# Designing a minibinder for a Bacillaceae cytoplasmic protein

How can a small protein satisfy a surface that mixes greasy side chains, acidic groups and a strand edge with exposed backbone? That is the problem posed by this target, a cytoplasmic protein from Bacillaceae. All structures and outcomes here are computed predictions, and none is a laboratory measurement.

Target sequence: MRFPKDEDGQTLELLYKNGVDFNKKHQLDFFIVLENEKDAFELGRELEERNFMFTIEEDPETKEWVCCVTKEMYLDYDEIVSFQKELNKLSKPFNGYCDGWGTLVE

Starting binder: RRFRLSESEIVEVLEMIRDEGAEVRLTFEAADQVLEAAERIGLELYLPRKSREEGEVTLSLKPQ

In silico complex, binder last:
Amino acid sequence: MRFPKDEDGQTLELLYKNGVDFNKKHQLDFFIVLENEKDAFELGRELEERNFMFTIEEDPETKEWVCCVTKEMYLDYDEIVSFQKELNKLSKPFNGYCDGWGTLVE
Amino acid sequence: RRFRLSESEIVEVLEMIRDEGAEVRLTFEAADQVLEAAERIGLELYLPRKSREEGEVTLSLKPQ
């Protein structure tokens, strides 16, 4: 299986090399960084209206607010990139941006 | 942070993650070594793709 050479593709390659099953859905967490509590909770209302699964927390060290959107999906490059773009679009009005994603290595 | 890890360094990294909840930044080659070792002991690791220096990943336990 061949992956693109960017950070998303390299992360997927590492998951694949370590035996993660790409033929099933996994729980992926997408991280959105926001400047303050108000922006985070306003984004949260948009996400709630769209039935996303998410949490909102303040990072105790950086004091940044992080919205973690969780989605069950395939480990597919185009789907991951597309969803990151969607989250960026939703976050921009609240001065937020998607700062990556993560998953368990099962 | 390391291109290649010794066996003792791999164990040390795994203990930091498992016992202290550390988030460890590694090159892709080192991360592959740690993940392979984690599998052998049944330790599930979390792989976030965050904006960082190219060619590196972070390994940790699953965030709470």

The binder lays its second strand along target W101 to V105 and its second helix beside target Q10 to N18. Each design is made from, and compared with, the baseline: the best sequence so far, initially the starting binder.

1. Q: The binder's helix residue L35 touches target L14, N18 and V105. Its strand residue Y46 hydrogen-bonds to target D29 and G102 and covers F31, T103 and L104. What do L35->S and Y46->V do? A: Predicted affinity falls sharply, and the model cannot place the binder reliably. Both substitutions shrink side chains, probably leaving hydrophobic surface uncovered.

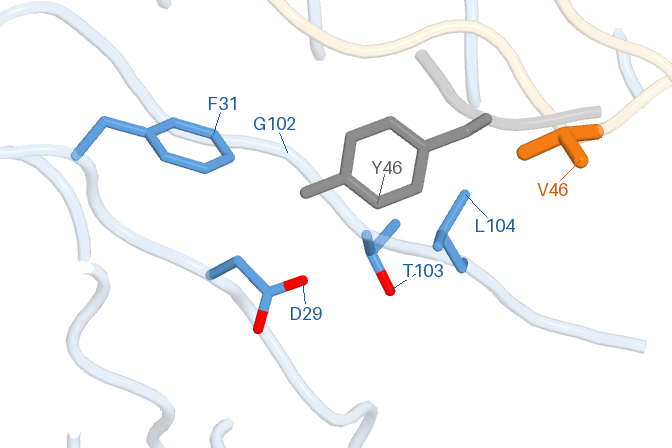
Y46->V beside target D29, F31 and L104, with the old side chain gray, the new one orange and target residues blue. These views use one predicted model apiece and draw its polar contacts as dashes; the text counts only contacts that most of the models share.

2. Q: R49, on the binder's strand, forms salt bridges with target E7 and D8, touches T11 and pairs with the W101 backbone. How does R49->Q fare with Y46->M, beside target F31? A: The design is far less likely to bind, by the model, and its position is uncertain. Losing the charge or the tyrosine ring could each contribute.

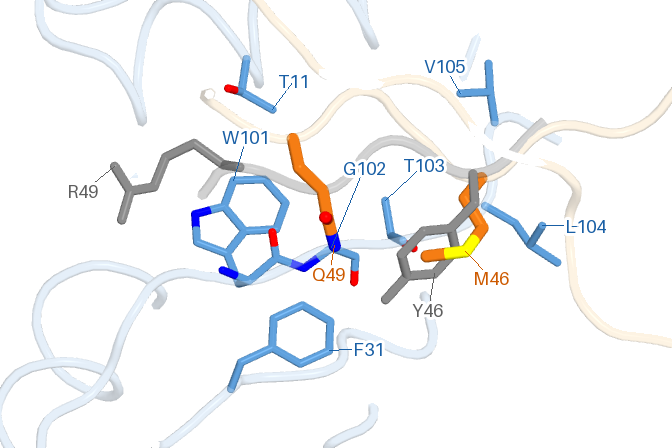
R49->Q and Y46->M, overlaid on the baseline pose, near target T11, F31 and W101.

3. Q: What if the same residues, facing target D29 and E7 respectively, take the substitutions Y46->R and R49->K? A: The pair is predicted to be very harmful, with no dependable complex. Positive charges near the target's acids apparently cannot replace the original shapes and hydrogen bonds.

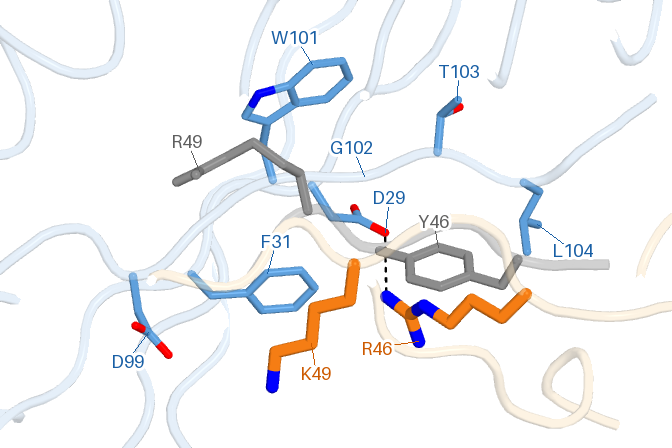
R49->K and Y46->R near target D29, F31, D99 and W101.

4. Q: The binder's helix residue D32 touches target L14, pairs with K17 and hydrogen-bonds to N18. In the binder's loops, L45 bonds backbone to backbone with target V105, and K62 rests against target L104. What follows from D32->P, L45->H and K62->Y? A: Predicted affinity drops steeply, and no clear binding mode emerges. Proline may distort the helix, though its effect is not isolated.

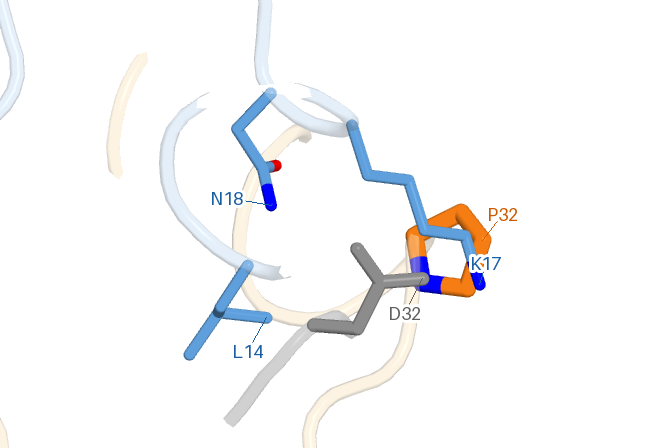
D32->P, overlaid on the baseline pose, beside target L14, K17 and N18.

5. Q: The binder's loop residue E44 touches target L104, as does binder Y46. What happens with E44->H and Y46->Q? A: By the model, binding becomes much less likely, with no reliable placement. Glutamine can hydrogen-bond but probably cannot cover the target strand as a ring does.

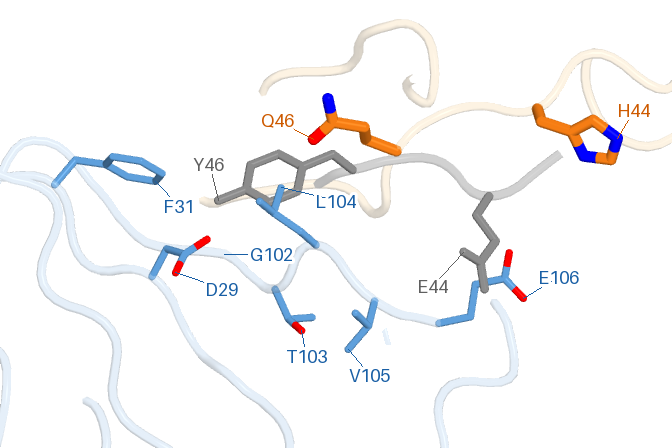
Y46->Q and E44->H near target D29, F31, L104 and E106.

6. Q: The binder's helix residue F28 leans on target Q10, while its loop residue R52 has no steady partner. What about F28->E with R52->K? A: Predicted affinity falls. The new E28 only grazes target Q10, and K52 grazes target E7. Binder D32 loses contact with target L14, and binder E44 nears the like-charged target E106. Looser helix packing is a plausible cause.

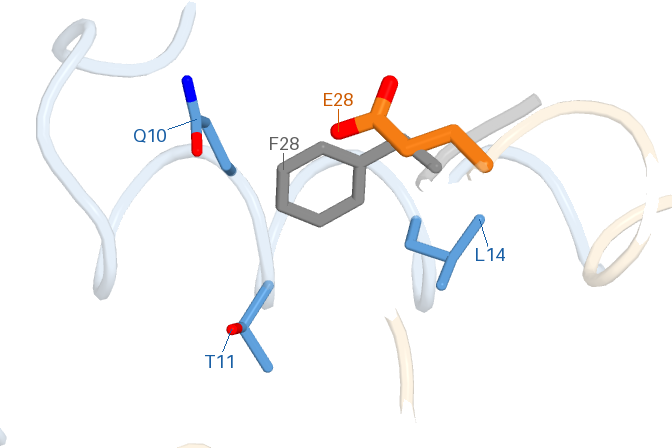
F28->E beside target Q10, T11 and L14.

7. Q: The binder's strand residue L47 nestles among target T11, L14, L15 and V105, sharing this patch with binder L35. How do L35->F and L47->M fare? A: They are predicted to be strongly harmful, and the model settles on no arrangement. The patch may fit leucine better than bulkier or longer side chains.

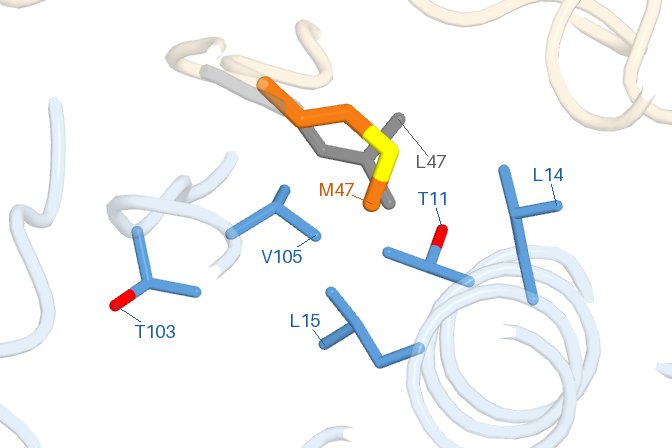
L47->M among target T11, L14, L15 and V105.

8. Q: Binder L45 bonds to the target V105 backbone, and binder R49 pairs with target E7 and D8. What comes of L45->F and R49->I? A: Predicted affinity falls a long way, leaving the contacts uncertain. Branched isoleucine may fit poorly by the acids, or phenylalanine may disturb the loop.

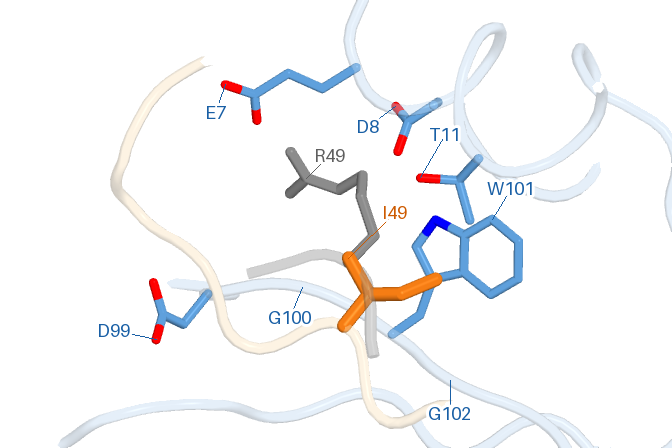
R49->I near target E7, D8, T11 and W101.

9. Q: Binder Y46 covers the target strand, and binder L47 faces target L14 and L15. What do Y46->H and L47->H bring? A: The model rates binding far less likely and finds no trustworthy complex. Burying polar histidine among leucines is probably costly, and the shorter ring at 46 may miss target D29.

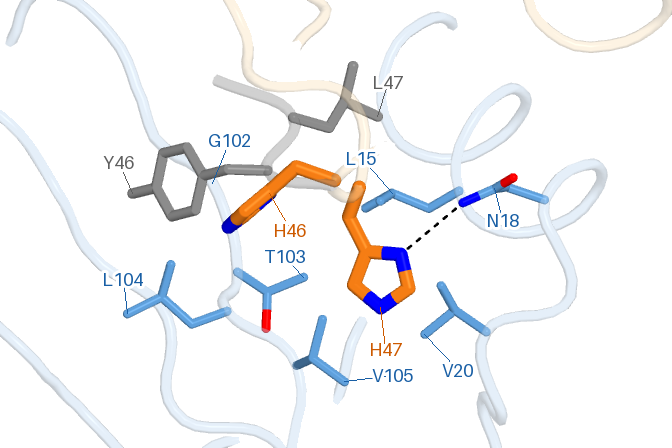
L47->H and Y46->H near target L15, N18, L104 and V105.

10. Q: Binder E44 lies against target L104, and binder R49 reaches target E7 and D8. What is the effect of E44->R with R49->P? A: The pair is predicted to be harmless but no better, so the baseline stays. R44 adds a salt bridge to target E106. P49 touches target F31, G100 and W101 but loses arginine's salt bridges and backbone hydrogen bond. The gains and losses may cancel.

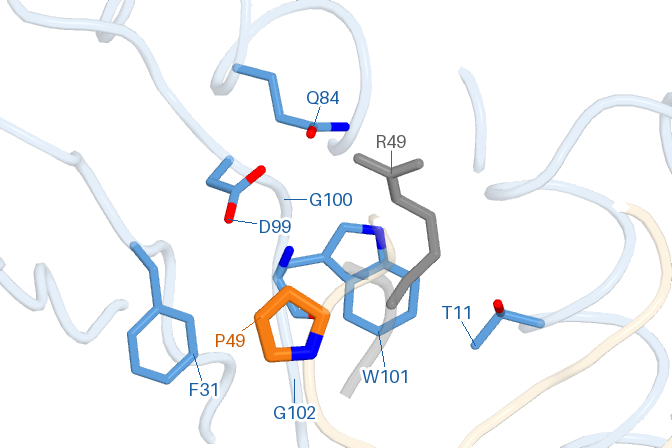
R49->P beside target F31, G100 and W101.

11. Q: Binder L45 and K62 meet target V105 and L104 respectively. How does L45->F do alongside K62->H? A: Predicted affinity plunges, and the binder's placement is unresolved. Both designs containing F45 fare badly, which casts suspicion on that ring without isolating it.

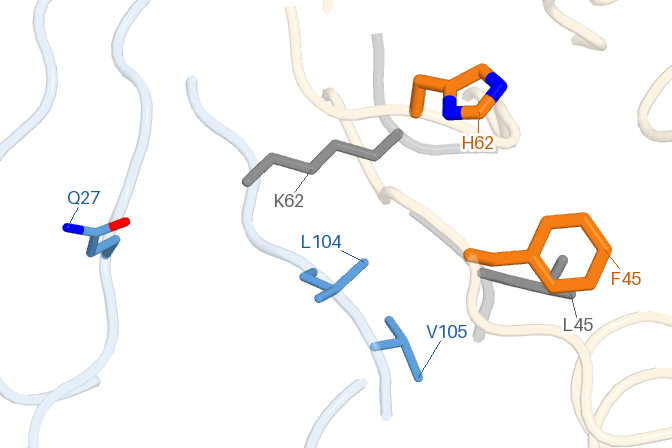
L45->F and K62->H near target Q27, L104 and V105.

12. Q: Binder D32 forms a salt bridge with target K17, as binder R49 does with target E7 and D8. What do D32->N and R49->Y yield? A: This design is more likely to bind, by the model, and becomes the baseline. Those salt bridges go, but N32 keeps target L14 and N18. Y49 hydrogen-bonds to target E7, touches T11 and retains the W101 backbone bond. Binder S51 gains a bond to the target D99 backbone. Packing and hydrogen bonds seem to outweigh the lost charge pairs.

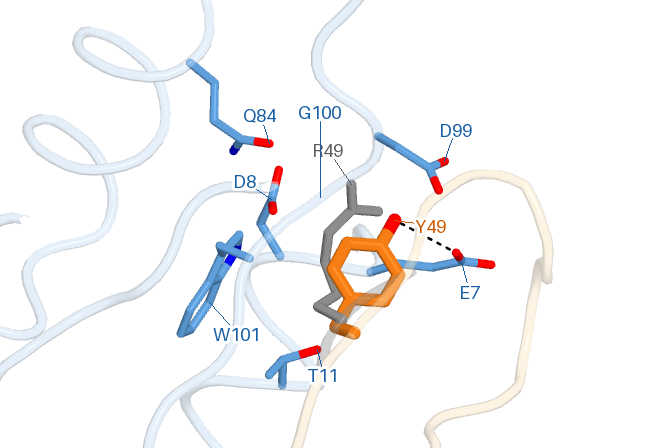
R49->Y near target E7, T11, D99 and W101.

13. Q: Binder R52 now forms salt bridges with target E64 and D99 and lies against Y97, while the binder's helix residue E36 just brushes target N18. What about E36->Q and R52->I? A: The combination is predicted to be severely harmful, with no well-defined complex. Losing arginine's charge pairs is the likelier cause, since E36 makes so little contact.

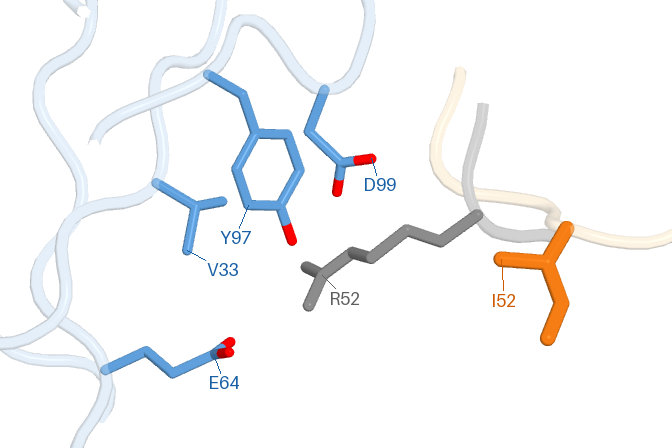
R52->I beside target V33, E64, Y97 and D99.

14. Q: On the binder's strand, P48 touches target F31, and K50 skims target D99 and G100. What results from P48->A and K50->R? A: Predicted affinity rises, and both substitutions join the baseline. A48 still meets target F31, while R50 lies against that ring and adds a salt bridge and hydrogen bond to target D99. Arginine's reach probably helps, and alanine may relax the strand.

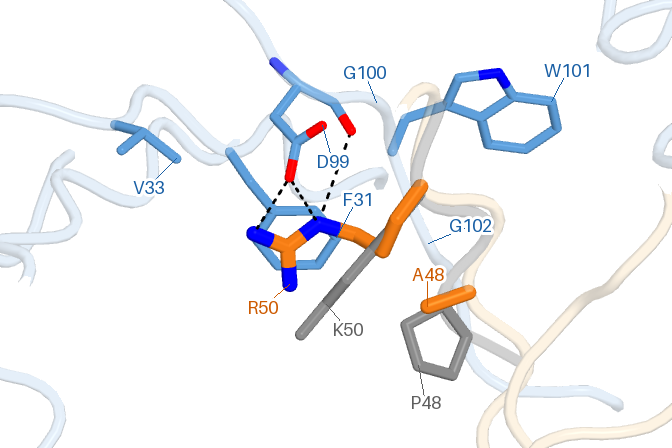
K50->R and P48->A near target F31, D99 and G100.

15. Q: In the binder's loops, S51 hydrogen-bonds to target D99, E54 grazes target E7, and K62 touches target L104. How do S51->R, E54->P and K62->P fare? A: Together they are predicted to be helpful and are carried forward. R51 stays bonded to target D99, adding a salt bridge to D8 and a hydrogen bond to Q84. The prolines keep the earlier contacts. Better charge matching and stiffer loops could both contribute.

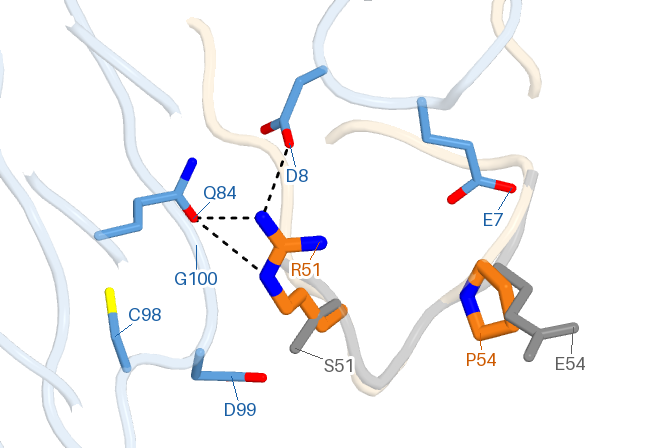
S51->R and E54->P near target E7, D8, Q84 and D99.

16. Q: The binder's helix residue A31 scarcely reaches target L14, its L45 bonds to target V105, and its L47 sits against target L14 and L15. What follows from A31->Q, L45->V and L47->M? A: Predicted affinity falls sharply. Yet Q31 meets target L14, V45 rests against target V105, and M47 adds target T11, while binder F28 loses target E7. The contacts do not explain so large a fall, though M47 also appears in design 7.

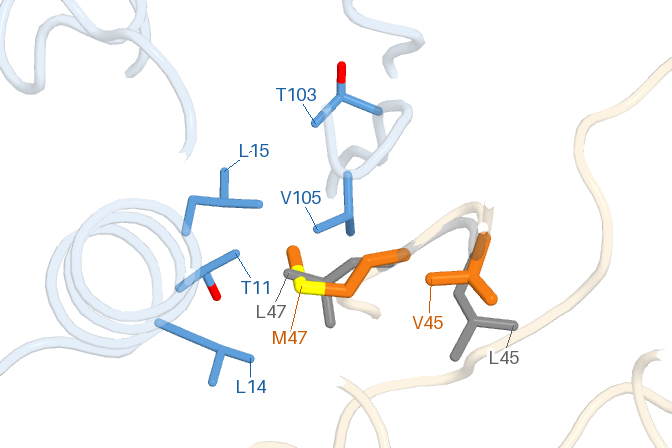
L47->M and L45->V near target T11, L14, L15 and V105.

17. Q: Binder F28 touches target E7, Q10 and T11, binder Y49 bonds to target E7, and binder R51 links target D8, Q84 and D99. What do F28->H, Y49->M and R51->P do? A: Predicted affinity is about unchanged, and the baseline stays. H28 keeps only target Q10. M49 spreads across target E7, D8, T11 and W101, and P51 trades its polar bonds for contact with target D99 and G100. New packing may offset the lost bonds.

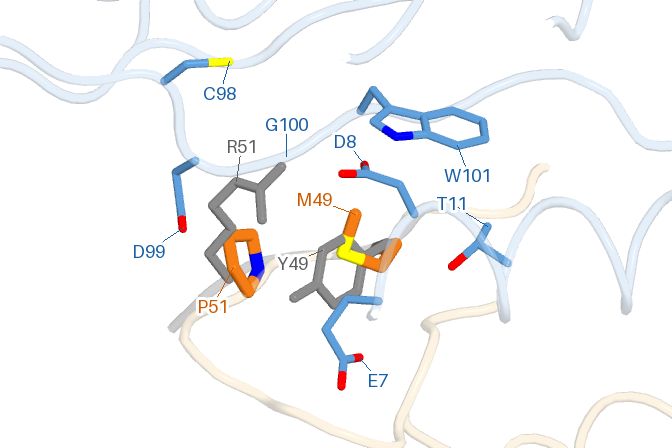
Y49->M and R51->P near target E7, D8, D99 and W101.

The best overall is design 15, which is far more likely to bind than the start, by the model. It carries D32->N, P48->A, R49->Y, K50->R, S51->R, E54->P and K62->P.

Final binder: RRFRLSESEIVEVLEMIRDEGAEVRLTFEAANQVLEAAERIGLELYLAYRRREPGEVTLSLPPQ

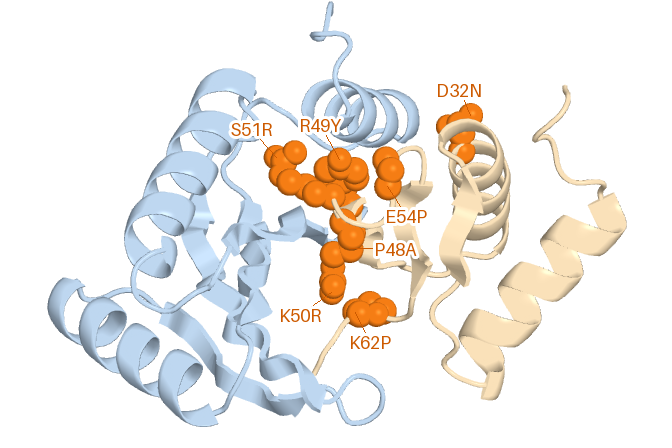
The final complex, with the target pale blue, the binder pale orange and side chains that differ from the start as orange spheres.

The predictions favor a binder whose backbone at 45, 47 and 49 pairs with target V105, T103 and W101. They favor leucines at binder 35 and 47 against the patch around target L14, and tyrosine at 46 to cover target F31 and bond to D29. On the binder's helix, phenylalanine at 28 and a small hydrogen-bonding residue at 32 suit the site. Arginines at binder 50 to 52 match target D99, D8 and E64, although position 51, like 49, accepts other side chains in some combinations.

Because the substitutions come in groups, the warnings are inferences. The predictions argue against replacing binder Y46, reshaping its leucines at 35, 45 or 47, placing an acid at 28 or proline at 32, and removing the positive charge at 52.